# Minibinder design against a RelE-family toxin

The target was the RelE-family toxin of a toxin-antitoxin system from the Microgenomates group.

Target sequence: MKVIYHPEVDKTIRDLSNKENSRVVKVVDFFESSKFLLDQKYLKKIMKGLWELRAGRYRLLFGISGGNAIVTRLFLKKTQKTPDREIKLAIKRLNEYEQ

Starting binder: SMSEEEVMFEFFQVLRKFLTQAQLIEIYREYERRYGRLGLSLEEKLRIIKEIAARYAPDAERLRRDADEFIEEVFGGQ

A model of the two together, with the target as the first chain:
């Protein structure tokens, strides 16, 4: 299983500061090595087919397509609950990868 | 219905009540090494992981009971 970034997410990651980028990359590396055994402090189920990785104050929303994790949103956490707008956009982008 | 990923995630939440993250990783590595190439069903995979996990748990009987409850909830009625 590999982690694939939606083009807009890839752009956002490249625009992060070095410190923020390193934090996100580290948590993605944790997910690549542990997958769904990853500790709940890093990985949350949002709904059927949608997951959240937690990298400090950053959140990555992803789903599984073709045996790969497709990261469709990266955003800064501002509230305890994941905003509906982020969920809706993540799902819309996942549809681009549905096979 | 639950995907395999969801089943695995929830099953390991049950086991995490008894075991550390490091132990869970080692248990899964043992499963993959010994049984990973056999093409076993998801239910068979969980039952084997349960028995491997029971060897590490201080309260193995409670672990087996909780794991069996989860497995029956997901696969029972078939």
């Amino acid at each position: 299983m590999k982690v694939i970034y939606h083009p807009e997410v890839d752009k956002t990651i490249r625009d992060l500061s070095n410190k923020e980028n390193s934090r996100v990359v580290k948590v993605v590396d944790f997910f690549e090595s542990s997958k769904f055994l990853l500790d709940q402090k890093y990985l949350k189920k949002i709904m059927k087919g949608l997951w959240e990785l937690r990298a400090g104050r950053y959140r990555l929303l992803f789903g599984i397509s073709g045996g790969n994790a497709i990261v469709t949103r990266l955003f800064l956490k501002k509230t305890q609950k994941t905003p509906d707008r982020e969920i809706k956009l993540a799902i819309k982008r996942l549809n681009e990868y549905e096979q | 219905s639950m995907s395999e990923e969801e089943v695995m995630f929830e099953f390991f939440q049950v086991l995490r009540k008894f075991l550390t993250q490091a132990q869970l990783i080692e248990i899964y590595r043992e499963y993959e090494r010994r049984y990973g190439r056999l093409g076993l069903s998801l239910e068979e995979k969980l039952r084997i992981i349960k028995e491997i996990a029971a060897r590490y748990a201080p309260d193995a009987e409670r672990l087996r009971r909780d794991a069996d409850e989860f497995i029956e909830e997901v696969f029972g009625g078939q």

All structures and binding outcomes here were computational predictions, and none was measured.

## 1. Pro58Gly

For the Pro58Gly variant, predicted affinity stayed about level with the starting design, which remained the baseline. Binder position 58 lay in a loop, and neither the rigid proline nor the flexible glycine made lasting contact with the target.

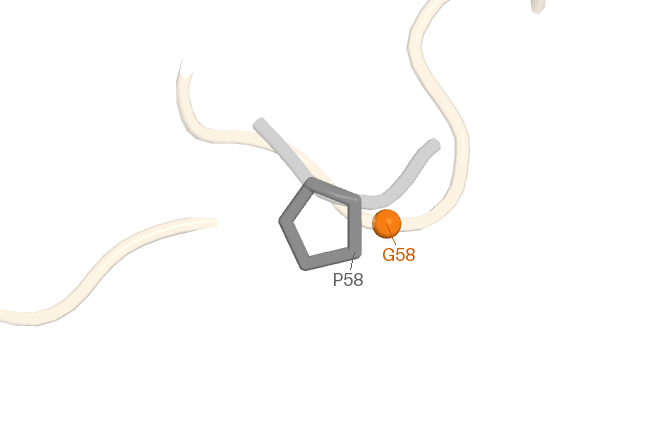
Pro58Gly, with the old side chain in gray and the new one in orange; target residues, blue in these close-ups, were too distant to draw. In every panel, a dashed line is a polar contact in that particular model; the description keeps to bonds found in a majority of the models.

## 2. Glu6Arg

Under Glu6Arg, predicted binding was worse. Glu6, in the binder's first helix, had rested against target Lys45, Lys48 and Trp51 and formed a salt bridge with Lys45. The variant could not be placed reliably and was dropped. Reversing the charge beside these lysines probably turned attraction into repulsion.

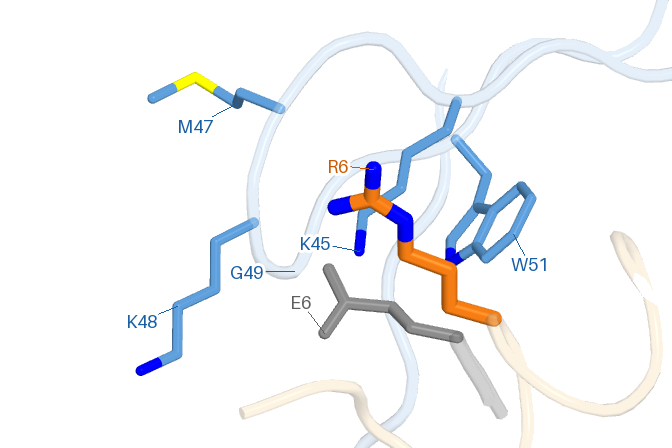
Glu6Arg beside target Lys45, Lys48 and Trp51.

## 3. Phe9Val

Modelled binding dropped with Phe9Val, so the baseline stood. Binder Phe9, also in the first helix, had nestled against target Leu43 and Trp51. The variant had no dependable binding geometry, plausibly because valine was too short to cover this hydrophobic surface and less suited to a helix.

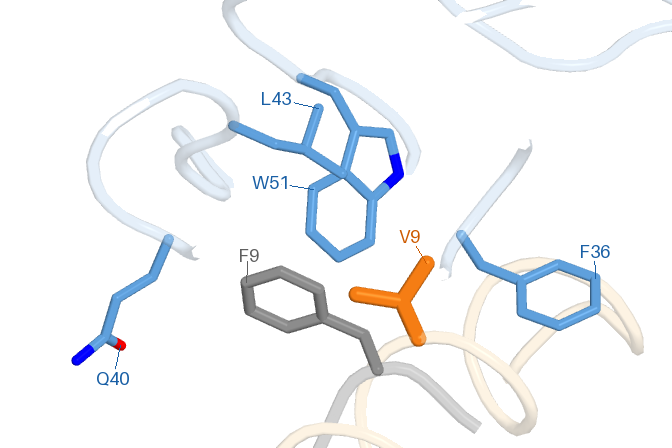
Phe9Val with target Phe36, Gln40, Leu43 and Trp51.

## 4. Glu5Ala

The model suggested that Glu5Ala left affinity lower than before. Glu5, in the binder's first helix, had lain against target Phe36 and Ile64, and without it the binder's placement became uncertain. Since those partners were nonpolar, glutamate may have contributed through the carbon stretch of its side chain. It was retained.

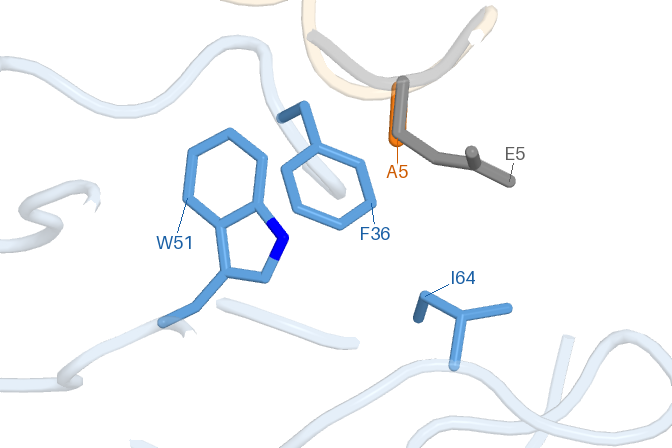
Glu5Ala near target Phe36, Trp51 and Ile64.

## 5. Glu5Ser

For the Glu5Ser variant, computed affinity fell relative to the baseline, and it was set aside. Again no trustworthy complex emerged. A small polar residue thus also failed to replace glutamate, consistent with a need to reach target Phe36 and Ile64, although the lost charge could have mattered too.

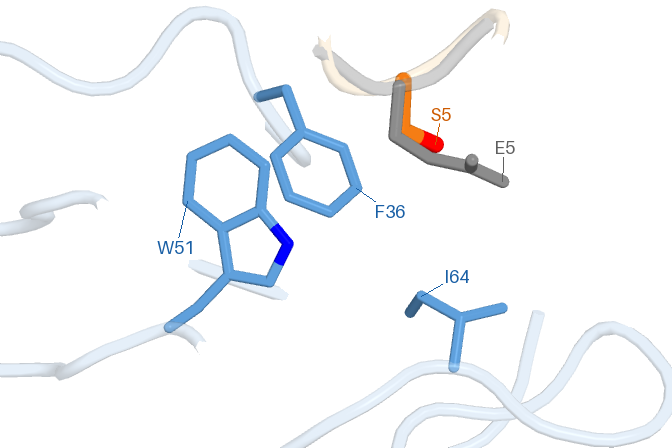
Glu5Ser near target Phe36, Trp51 and Ile64.

## 6. Ser1Ala and Glu6Lys

Under Ser1Ala and Glu6Lys, binding was expected to be worse, and neither was kept. Ser1, at the binder's amino terminus, had hydrogen-bonded to target Lys48 through its backbone, which alanine could in principle also do. The variant's contacts were uncertain, but its resemblance to Glu6Arg made charge reversal near target Lys45 a plausible cause. Ser1Ala was not tested alone.

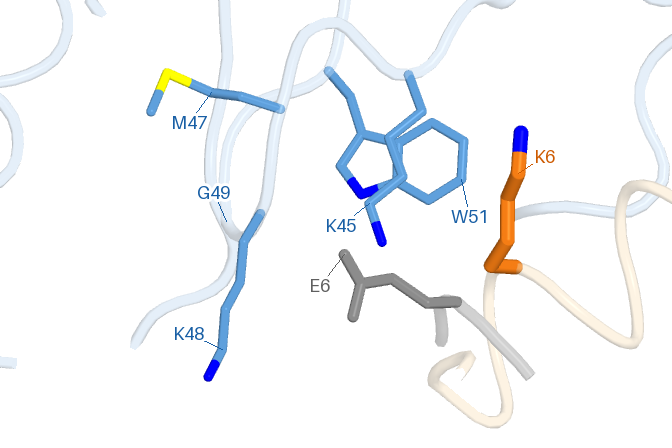
Glu6Lys beside target Lys45, Lys48 and Trp51.

## 7. Gln13Phe and Arg16Asp

Given Gln13Phe and Arg16Asp, predicted binding dropped, leaving the baseline unchanged. In the binder's first helix, Gln13 had hydrogen-bonded to target Gln40, and Arg16 to the backbone of target Leu37. The variant found no convincing position on the target. Neither new side chain could donate a hydrogen bond, so either substitution, or both, may have been responsible.

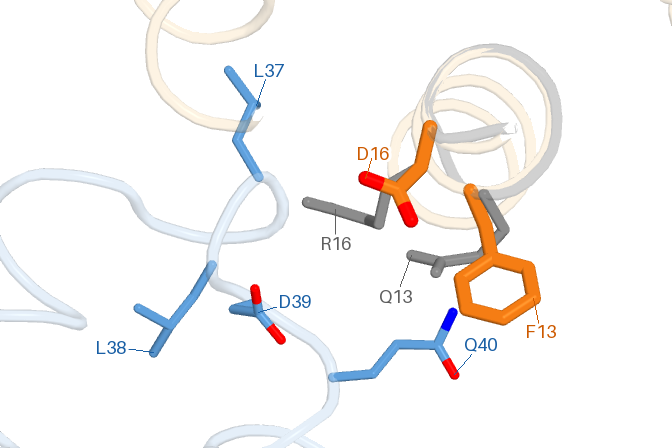
Gln13Phe and Arg16Asp, laid onto the earlier design's pose, with target Leu37, Leu38, Asp39 and Gln40.

## 8. Gln13Asn

The model suggested that Gln13Asn left affinity about where it was. Like glutamine, the shorter asparagine touched target Gln40 and hydrogen-bonded to it, so either amide apparently served. The baseline kept Gln13.

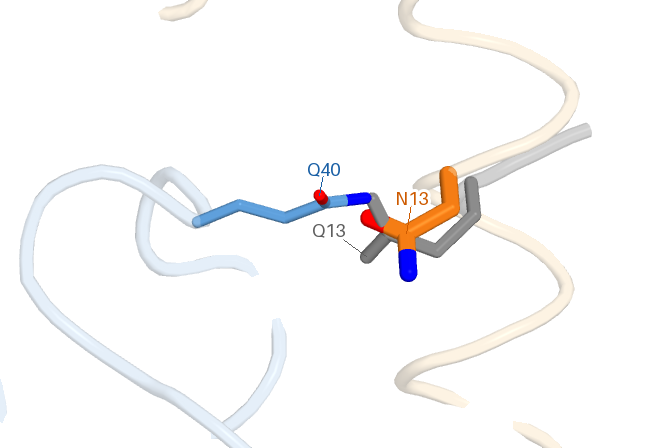
Gln13Asn next to target Gln40.

## 9. Glu5Asn and Phe9Tyr

For the variant with Glu5Asn and Phe9Tyr, predicted affinity rose, and it became the baseline. Binder Asn5 still touched target Phe36 but no longer reached Ile64. Binder Tyr9 preserved the contacts with target Leu43 and Trp51, added Phe36, and hydrogen-bonded to the Leu43 backbone. The tyrosine's additions may have outweighed the loss at position 5, but this variant did not separate their effects.

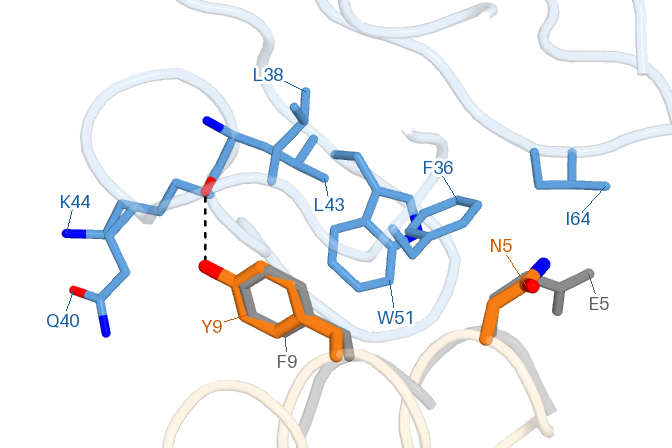
Glu5Asn and Phe9Tyr among target residues including Phe36, Leu43, Trp51 and Ile64.

## 10. Glu6Met and Tyr28Gln

Under Glu6Met and Tyr28Gln, modelled binding was far worse than for the new baseline. Binder Glu6 had contacted target Lys45 and Trp51, while Tyr28, in the binder's second helix, had covered target Leu37. The variant lacked a well-defined complex and was discarded. Removing a negative charge near a lysine and an aromatic ring from a leucine could each have been costly.

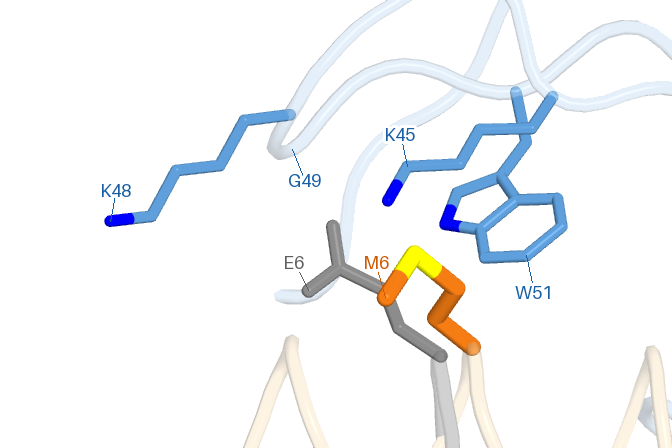
Glu6Met beside target Lys45, Lys48, Gly49 and Trp51.

## 11. Glu6Phe and Arg16Tyr

Computed binding dropped sharply with Glu6Phe and Arg16Tyr, and neither was carried forward. Besides removing the acid near target Lys45, the pair removed an arginine that had leaned on target Asp39 and hydrogen-bonded to the backbone of Leu37 and Leu38. No new contacts could be assigned with confidence. Tyrosine probably could not reproduce arginine's bonding, though its share of the loss was unknown.

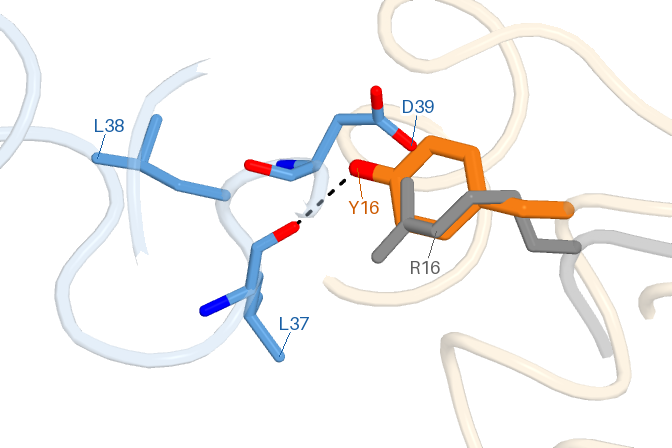
Arg16Tyr with target Leu37, Leu38 and Asp39.

## 12. Gln13Trp and Gln21Asn

The model suggested that Gln13Trp with Gln21Asn left affinity higher than before, and both entered the baseline. Binder Gln13 had only grazed target Leu38 and Gln40, whereas Trp13 spread across Gln40, Leu43, Lys44, Lys45 and Trp51. Its broad ring seemed well suited to the nonpolar side chains and lysine stems there. In the binder's second helix, Gln21 had touched target Leu38 and hydrogen-bonded to the backbone of Leu37 and Asp39. Asn21 kept the Leu37 bond and sat against Asp39.

The binder also shifted on the target. Its Asn5 gained a hydrogen bond to the backbone of target Gly67, its Glu6 met target Ile64, and its Met8 met target Phe36. In exchange, binder Ser1, Asn5 and Glu6 lost their respective interactions with target Lys48, Phe36 and Lys45. The gain could not be assigned to either substitution alone.

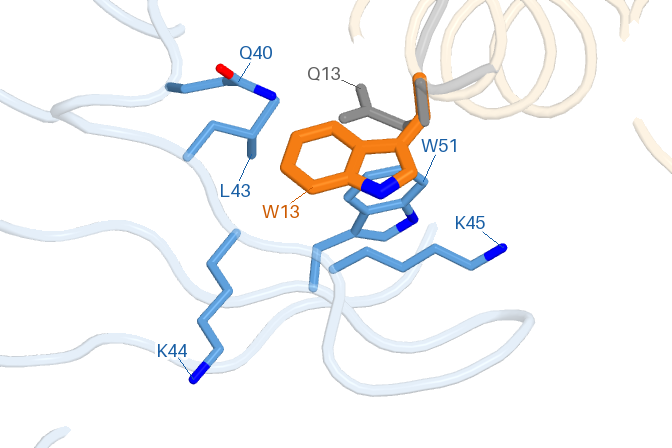
Gln13Trp, with the old binder laid onto the new pose, beside target Gln40, Leu43, Lys44, Lys45 and Trp51.

## 13. Asn5Glu

For the Asn5Glu variant, predicted affinity rose, making it the next baseline. Restoring glutamate traded the hydrogen bond to target Gly67 for contact with target Met1 and Ile64. Binder Tyr9 also lost a hydrogen bond it had by then formed with the backbone of target Lys35. As the alanine and serine variants had suggested, a longer side chain at position 5 seemed useful for reaching nonpolar surface.

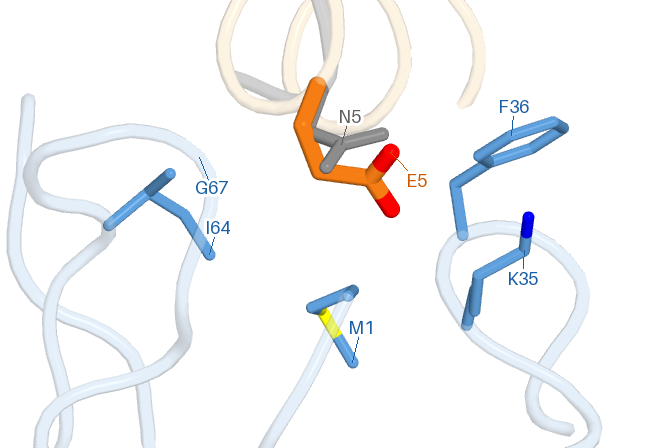
Asn5Glu with target Met1, Lys35, Phe36, Ile64 and Gly67.

## 14. Tyr9Phe

Under Tyr9Phe, predicted binding was far better, and the substitution was adopted. Binder Tyr9 had been surrounded by target Met1, Phe31, Lys35, Phe36, Trp51 and Ile64. Phe9 kept all of these and added Leu43 and Phe62.

In this largely hydrophobic pocket, burying a hydroxyl with no hydrogen-bond partner was probably unfavorable. Tyrosine had been accepted before the binder shifted, when it could bond to the target backbone, so its value may have depended on the pose.

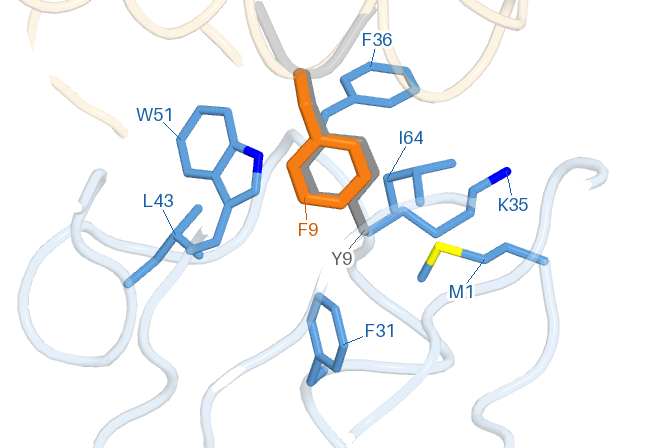
Tyr9Phe among target Met1, Phe31, Lys35, Phe36, Leu43, Trp51 and Ile64.

## 15. Trp13Met

Given Trp13Met, modelled binding dropped steeply, so tryptophan stayed. Binder Met13 reached only target Trp51, giving up Gln40, Leu43, Lys44 and Lys45. This single substitution isolated the importance of Trp13 in the baseline and suggested that the site needed a broad ring, beyond hydrophobicity alone.

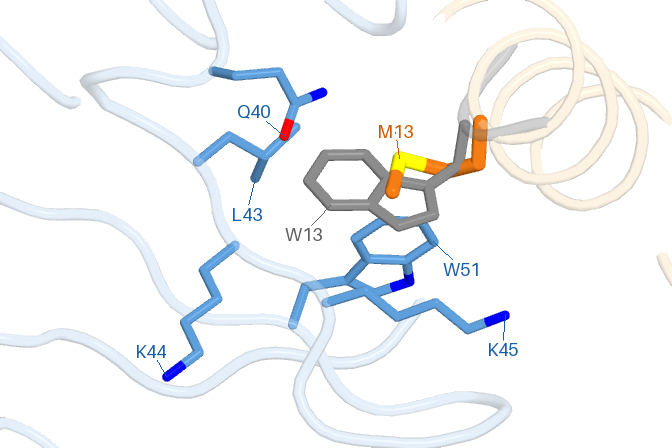
Trp13Met with target Gln40, Leu43, Lys44, Lys45 and Trp51.

## 16. Phe11Leu and Phe70Leu

The model suggested that Phe11Leu with Phe70Leu left affinity roughly unchanged, and the pair was not kept. These positions, in the binder's first and fourth helices, had no persistent target contact before or after. Binder Ile25 lost its contact with target Leu37 at no evident cost.

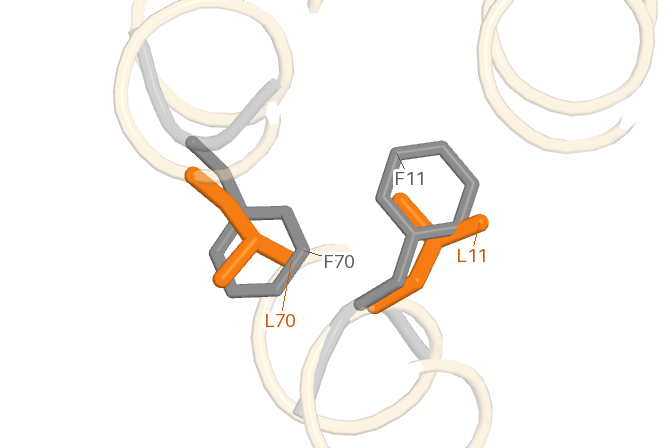
Phe11Leu and Phe70Leu, with no target residue near enough to draw.

## The best design and what the predictions favored

Variant 14 was the best design, with far better predicted binding than the start. Because positions 5 and 9 had reverted, it differed from the starting binder only by Gln13Trp and Gln21Asn.

Final binder: SMSEEEVMFEFFWVLRKFLTNAQLIEIYREYERRYGRLGLSLEEKLRIIKEIAARYAPDAERLRRDADEFIEEVFGGQ

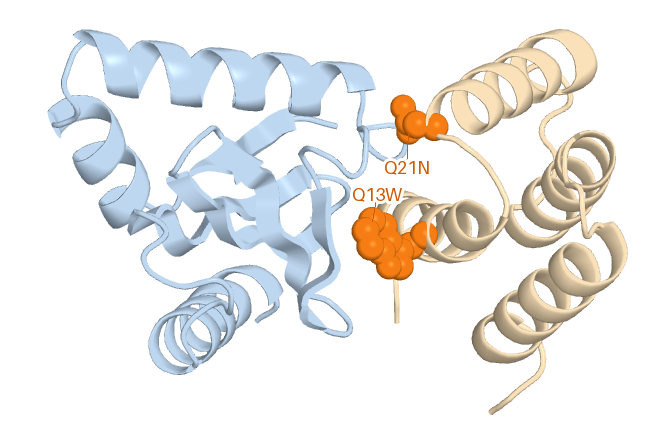
The final complex, with the target in pale blue, the binder in pale orange and side chains that differ from the start as orange spheres.

The predictions favored an interface built around aromatic residues on the binder's first helix. Phe9 filled the hydrophobic pocket that included target Phe31, Phe36, Trp51, Phe62 and Ile64, and Trp13 covered the adjoining strand from Leu43 to Lys45. Glutamate was preferred at binder position 5, where it reached target Met1 and Ile64. Every variant that replaced binder Glu6 fared worse, although all preceded the shift in pose, and in the final model the salt bridge to target Lys45 came from binder Glu10.

The target loop from Phe36 to Asp39 received nonpolar cover from binder Met8, Phe12, Ile25 and Tyr28, and hydrogen bonds to its backbone from binder Arg16 and Asn21. None of these positions was varied alone, so their individual roles were less certain.

Overall, the predictions favored keeping that cover and those hydrogen-bond donors, while avoiding short side chains at binder position 5, positive charge at 6, valine or an unpaired hydroxyl at 9, and a slender side chain in place of Trp13.